# A helical minibinder against the molybdopterin synthase sulfur carrier subunit

This site asks a binder to cover exposed hydrophobic side chains on a β-sheet while accommodating the charged groups around them and a glycine-rich tail that offers mostly backbone. The target is the bacterial molybdopterin synthase sulfur carrier subunit, and the binder is a 77-residue helical miniprotein.

Target sequence: MPRVDVELPSVLTGLLGVPRVVPVEASCLADALRELSELHPTIDVHLFDETGGFREHVLCFHNDTNTRWLDGTDVALADGDRITIMQAVSGG

Starting binder: PSESDRLENRFMEVRYEVADVINAGKATPEKKKELVAKYKAVIAEEKKLSPRMAKIYEQMANMNMDEFDRAYARQNQ

Structure prediction before any mutation:
Amino acid sequence: MPRVDVELPSVLTGLLGVPRVVPVEASCLADALRELSELHPTIDVHLFDETGGFREHVLCFHNDTNTRWLDGTDVALADGDRITIMQAVSGG
Amino acid sequence: PSESDRLENRFMEVRYEVADVINAGKATPEKKKELVAKYKAVIAEEKKLSPRMAKIYEQMANMNMDEFDRAYARQNQ
């Protein structure tokens, strides 16, 4: 099972008291996000809408590639990969 | 806070400034040049720490400046 790090926005982690980087074991992006949610359920309302997809203002990068350019839920992971979650400015 | 945390905070401060300008209806090409310069300064510093994060910041800044351009277009209707 690939070991990957999920990096969260500093504003969110400061607000909720969760780690900036959460290590997870997962073979694909969808499983990594599920593991993240199980470890730190308080983040869910800030990242995901009721359908389970990312909220409009949330961005997710696989290493340095925006997952919008990939088939998001099927992105394969390798050992040492980093998933970076950032918030786009809301209000446009 | 680490140097990385401080640079992320500086990056986000630029993003908040962009949002404030858009919401105030004050988007202009001159203001855009100023905001782009602020983004470039932060990204240049991040490249020294993490080329990966600098690439991420650049993509976010580009998206944000596209949003700024659309706001400017709306103001002139």
């Amino acid at each position: 099972m690939p070991r990957v790090d999920v990096e969260l926005p500093s504003v969110l982690t400061g607000l909720l008291g969760v780690p900036r980087v959460v290590p997870v074991e997962a073979s694909c992006l969808a499983d990594a996000l599920r593991e993240l949610s199980e470890l730190h359920p308080t983040i869910d309302v800030h990242l995901f809408d009721e359908t389970g997809g990312f909220r409009e203002h949330v961005l997710c990068f696989h290493n340095d590639t925006n997952t919008r350019w990939l088939d998001g839920t099927d992105v394969a992971l390798a050992d040492g990969d980093r998933i970076t979650i950032m918030q786009a400015v809301s209000g446009g | 806070p680490s140097e990385s945390d401080r640079l992320e905070n500086r990056f986000m401060e630029v993003r908040y400034e962009v949002a404030d300008v858009i919401n105030a209806g004050k988007a202009t090409p001159e203001k855009k040049k100023e905001l782009v310069a602020k983004y470039k300064a932060v990204i240049a510093e991040e490249k020294k720490l993490s080329p990966r994060m600098a690439k991420i910041y650049e993509q976010m800044a580009n998206m944000n400046m596209d949003e700024f351009d659309r706001a400017y277009a709306r103001q002139n209707q």

All structures and binding outcomes here are computed, and none has been measured. Each design is made from the baseline, the best design so far, and compared with it.

At the start, binder helix 3 lies across the target's L59, F61, T84 and M86. Helix 1 runs from the target's S10 and R20 toward A88 and V89 in its tail.

## The sheet's rim and the face of helix 1

Q59E, in helix 3, ranks lower than the starting design. The binder's glutamine rests against target F61 and hydrogen-bonds to the backbone of target D64. The variant has no reliably modelled pose, but a likely explanation is that glutamate cannot donate that kind of hydrogen bond and brings a negative charge close to an aspartate.

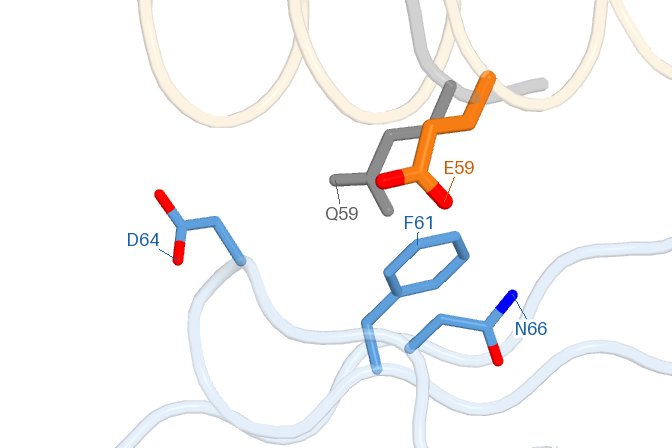
Binder swap Q59E beside target F61, D64 and N66, with the old side chain gray, the new one orange and target residues blue. Each close-up shows one of several predicted models, with close polar atoms joined by dashes; the text follows the consensus of the predictions, so the two can differ.

M12L+N23R leaves predicted binding about the same and is not kept. Both helix 1 positions are peripheral here. M12 grazes target Q87, and leucine only brushes that residue and target V11, A88 and V89. N23 has a glancing contact with target G91, while arginine finds no lasting partner.

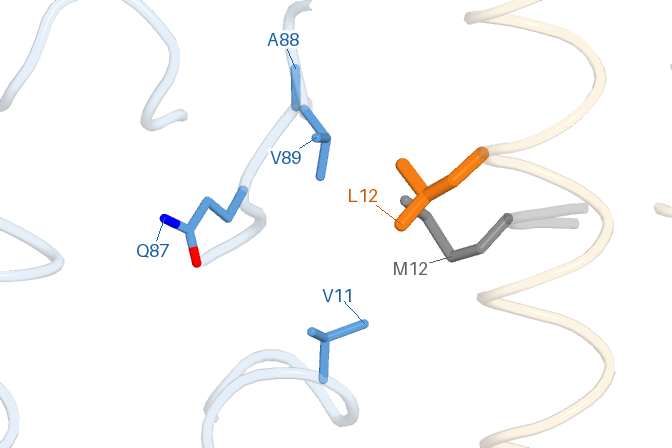
Binder swap M12L with target V11, Q87, A88 and V89.

## The sheet face and the S10 region

R52M+M60W gives a predicted loss. In the baseline, the binder's loop residue R52 forms a salt bridge with target E7 and a hydrogen bond with T84, despite lying against the positively charged R82. Binder M60 nestles among target L59, F61 and M86. Methionine cannot replace the salt bridge, and tryptophan may crowd the patch, but the variant cannot be placed with confidence and either swap could be responsible.

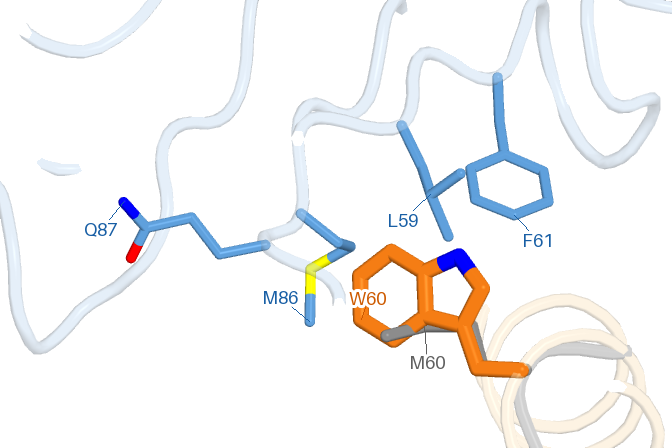
Binder swap M60W, laid onto the baseline pose, with target L59, F61, M86 and Q87.

With N9G+I56N, predicted binding is weaker. Binder N9 only skims target S10, whereas I56 sits against target F61, D64 and T84. No dependable pose emerges for the variant. Asparagine would put a polar amide against an aromatic ring, and glycine could loosen helix 1, but the two effects are not separated.

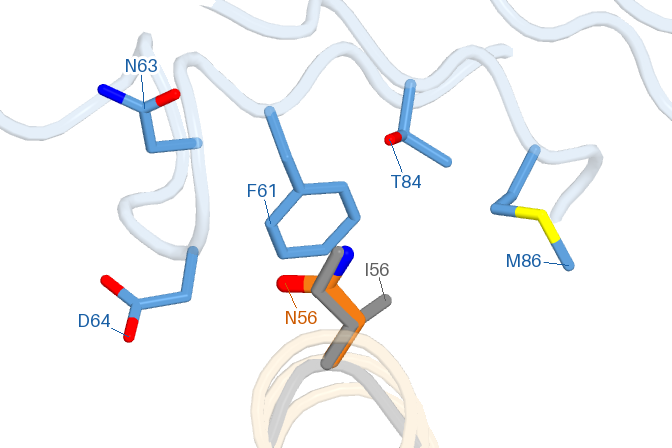
Binder swap I56N, superimposed on the baseline pose, with target F61, N63, D64, T84 and M86.

E8Y ranks lower. This helix 1 glutamate hydrogen-bonds to both the side chain and backbone of target S10, pairs with target R20 and touches target M86. The variant's binding geometry is uncertain, but a bulky, neutral phenol probably cannot reproduce the carboxylate's network.

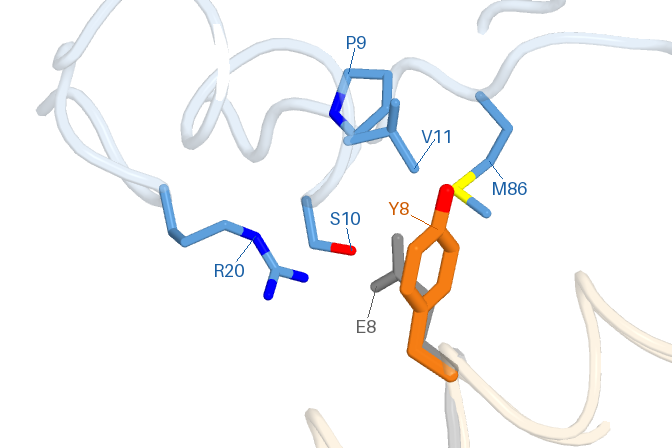
Binder swap E8Y, laid onto the baseline pose, with target P9, S10, V11, R20 and M86.

Y57Q+M63L, both in helix 3, comes out as a predicted loss. Binder Y57 lightly touches target M86, and M63 leans on target L59. The pair trades an aromatic ring for an amide and a flexible chain for a branched one. With no trustworthy pose for the variant, the contacts do not show which matters.

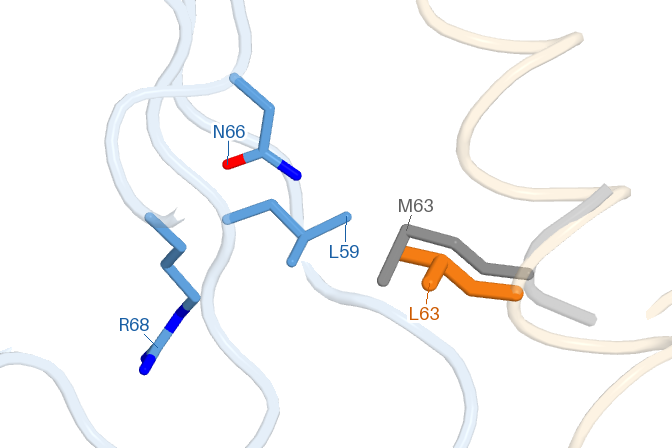
Binder swap M63L with target L59, N66 and R68.

I56K weakens predicted binding. Lysine might seem a partner for nearby target D64, but the isoleucine it replaces also covers target F61 and T84, and the variant finds no convincing placement. This swap isolates position 56. It suggests a need for nonpolar packing there, which also fits the design containing I56N.

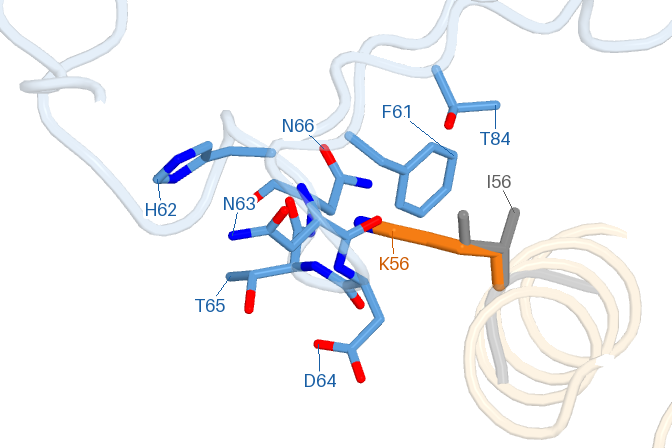
Binder swap I56K, overlaid on the baseline pose, with target F61, D64, T84 and their neighbors.

The design with N9Y+E67L ranks below the baseline. Binder N9 makes only a faint contact with target S10, and E67, in helix 3, has no persistent partner. The variant's pose is unresolved, and these sparse contacts do not explain the loss.

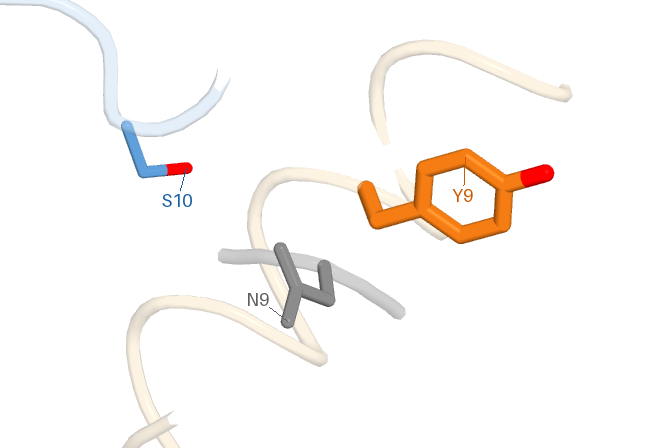
Binder swap N9Y beside target S10.

## Helix 1 and the target's tail

R15Q produces a large predicted gain and becomes the baseline. The binder's arginine lies against target A88 and V89 without forming a salt bridge. Glutamine keeps the V89 contact and adds a hydrogen bond to its backbone, so a shorter, neutral amide seems better suited to this uncharged stretch. Helix 3 gains contacts too: binder Y57 now settles on target M86, and binder E67 touches and hydrogen-bonds to target S90.

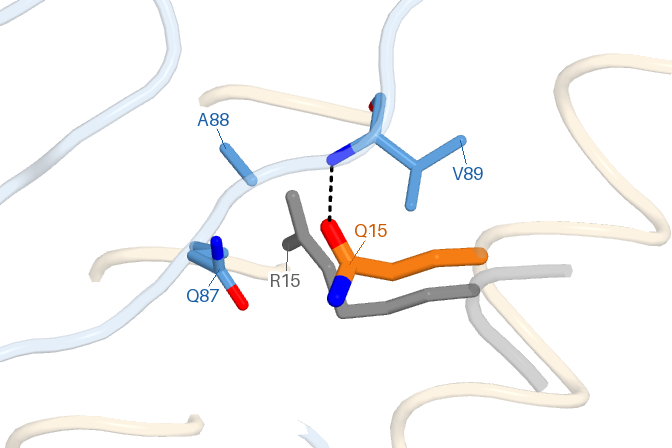
Binder swap R15Q with target Q87, A88 and V89.

N9Q makes no appreciable difference to the ranking and is set aside. The asparagine only grazes target S10 and V11 in this baseline, and glutamine makes no consistent contact, so there is apparently little to lose.

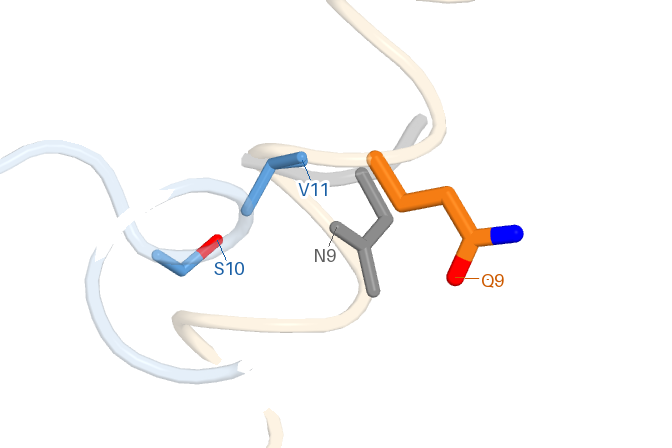
Binder swap N9Q with target S10 and V11.

N23R+P51G ranks higher, and both swaps are carried forward. Binder N23 hydrogen-bonds to the backbone of target G92, whereas arginine holds no stable contact. Position 51, in the loop before helix 3, has none as either proline or glycine.

Elsewhere, binder N9 gains a hydrogen bond to target S10, and Q15 moves its backbone hydrogen bond from target V89 to Q87. Binder E8 loses its packing against target S10, and R52 its hydrogen bond to target T84. A more flexible loop might let the helices resettle, but the contacts do not clearly explain the gain, and neither swap is tested alone.

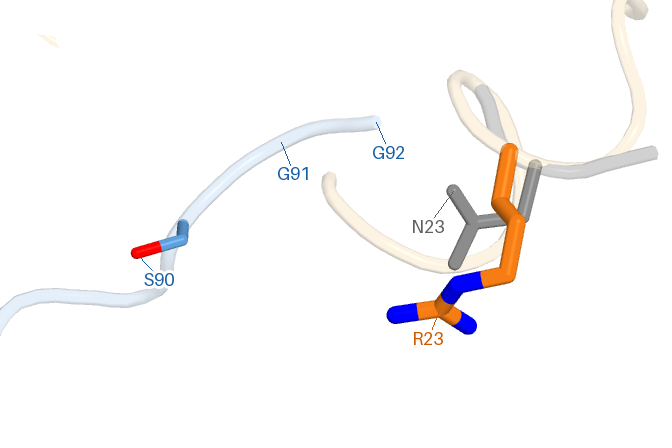
Binder swap N23R with target S90, G91 and G92.

## Helix 3 between sheet and tail

Predicted binding is weaker with M63F. Like methionine, the phenylalanine contacts target L59, and it also reaches A88. Binder Q15 and V18 gain packing on the tail, and K55 gains a salt bridge to target D64. However, binder M60 comes off target L59, and Y16 comes off target V89. The rigid ring may disturb packing that is worth more than the contacts it adds.

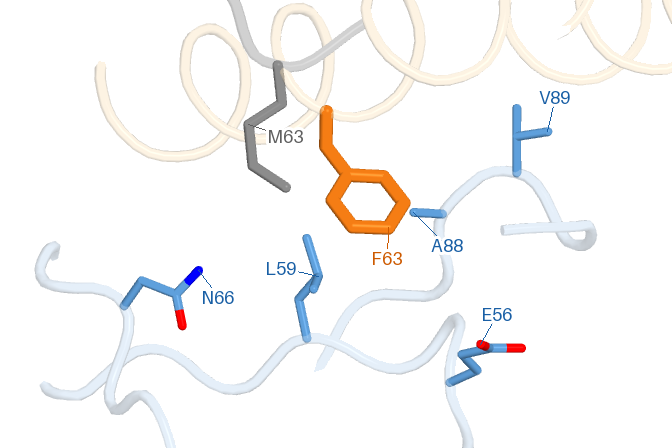
Binder swap M63F with target E56, L59, N66, A88 and V89.

E67P is a predicted loss. In this baseline the binder's glutamate hydrogen-bonds to the backbone of target G91, while proline makes no sustained contact. Proline also lacks the backbone NH that a helix uses, so it may distort helix 3.

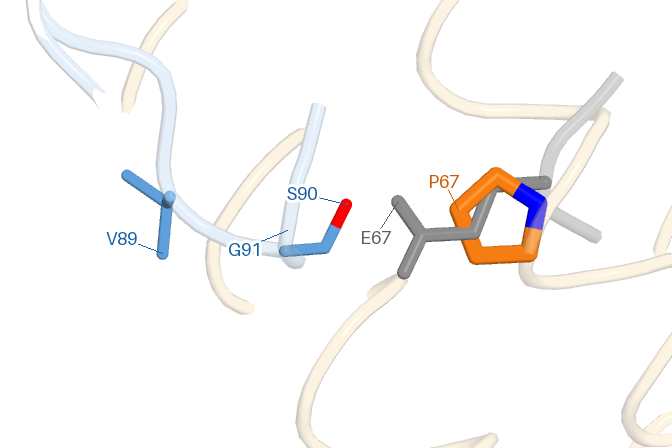
Binder swap E67P with target V89, S90 and G91.

K55I+E67N ranks about level with the baseline and is not adopted. Isoleucine lies against target D64, as the lysine does. Asparagine gives up the hydrogen bond to target G91 and merely brushes the tail's tip. Meanwhile, binder Q15 and N64 gain hydrogen bonds to the backbone of target V89, which may compensate.

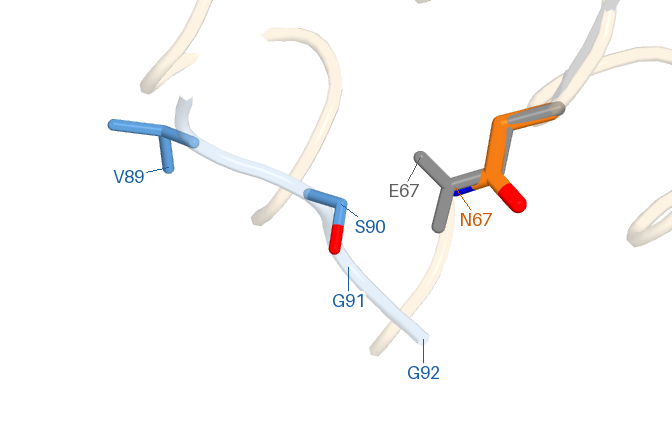
Binder swap E67N with target V89, S90, G91 and G92.

E67N alone also leaves predicted binding essentially unchanged, so the baseline stands. The hydrogen bond to target G91 is again lost. Binder R23 now rests on G91, E8 regains packing against target S10, and Q15 switches its hydrogen bond from target Q87 back to V89. Since the G91 bond appears dispensable, proline's penalty more likely comes from its effect on the helix. The comparison also suggests that K55I is close to neutral.

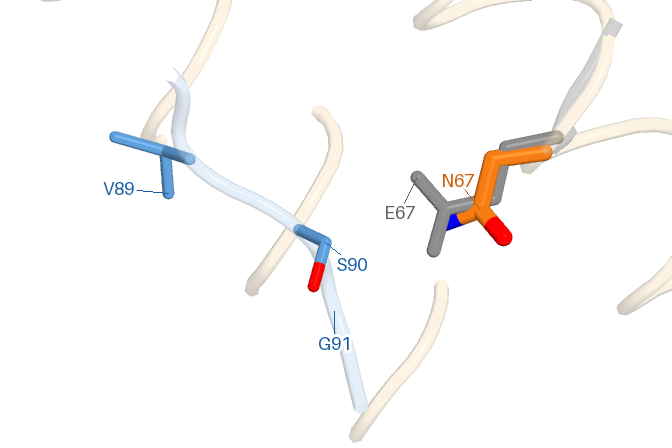
Binder swap E67N with target V89, S90 and G91.

## The polar rim at target R20 and D64

D5Q+Q59L ranks far lower. Binder position 5 still touches target S10 but loses its salt bridge to R20. Leucine at binder position 59 still meets target F61 but cannot hydrogen-bond to the D64 backbone. The hydrogen bond from binder N9 to target S10 also goes, and relief of the like-charge approach between binder E8 and target E7 evidently does not make up the difference. Packing survives at both swapped positions, which points to the polar losses, although each swap's share is unknown.

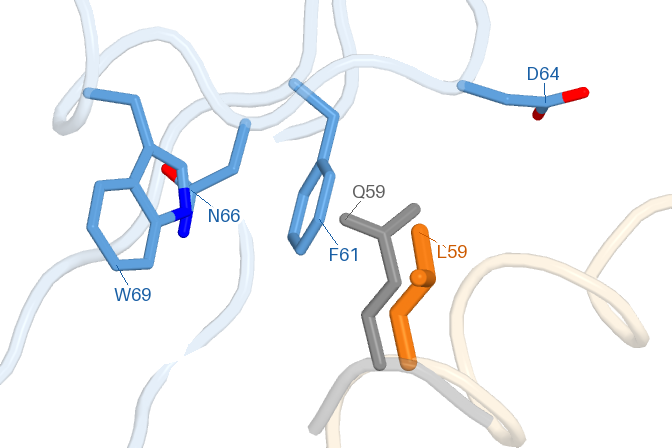
Binder swap Q59L with target F61, D64, N66 and W69.

## The whole interface

The best design is R15Q+N23R+P51G, which ranks far higher than the start and has a confidently predicted interface.

Final binder: PSESDRLENRFMEVQYEVADVIRAGKATPEKKKELVAKYKAVIAEEKKLSGRMAKIYEQMANMNMDEFDRAYARQNQ

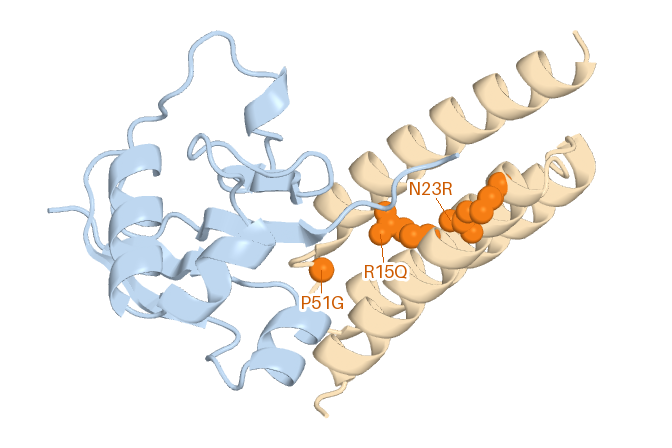
The final complex, with the target pale blue, the binder pale orange and the side chains changed by R15Q+N23R+P51G as orange spheres.

The predictions favor a nonpolar center, with binder M53, I56, M60 and M63, joined by F11, covering the target's L59, F61, T84 and M86. Around it they favor matched polar groups: acidic D5 and E8 facing target R20, E8 also bonding to target S10, and the Q59 amide reaching the target's D64 backbone. Binder R52 pairs with target E7, though its contribution is not isolated. At the tail, they prefer glutamine to arginine at binder position 15, where it bonds to backbone while Y16 and A19 flank target V89. R23 and G51 are favored as a pair, for unclear reasons.

On the binder, the predictions argue against lysine at 56, an acid at 59, aromatic bulk at 8 or 63, and proline at 67. They tolerate modest changes at the periphery, such as glutamine at 9 or asparagine at 67.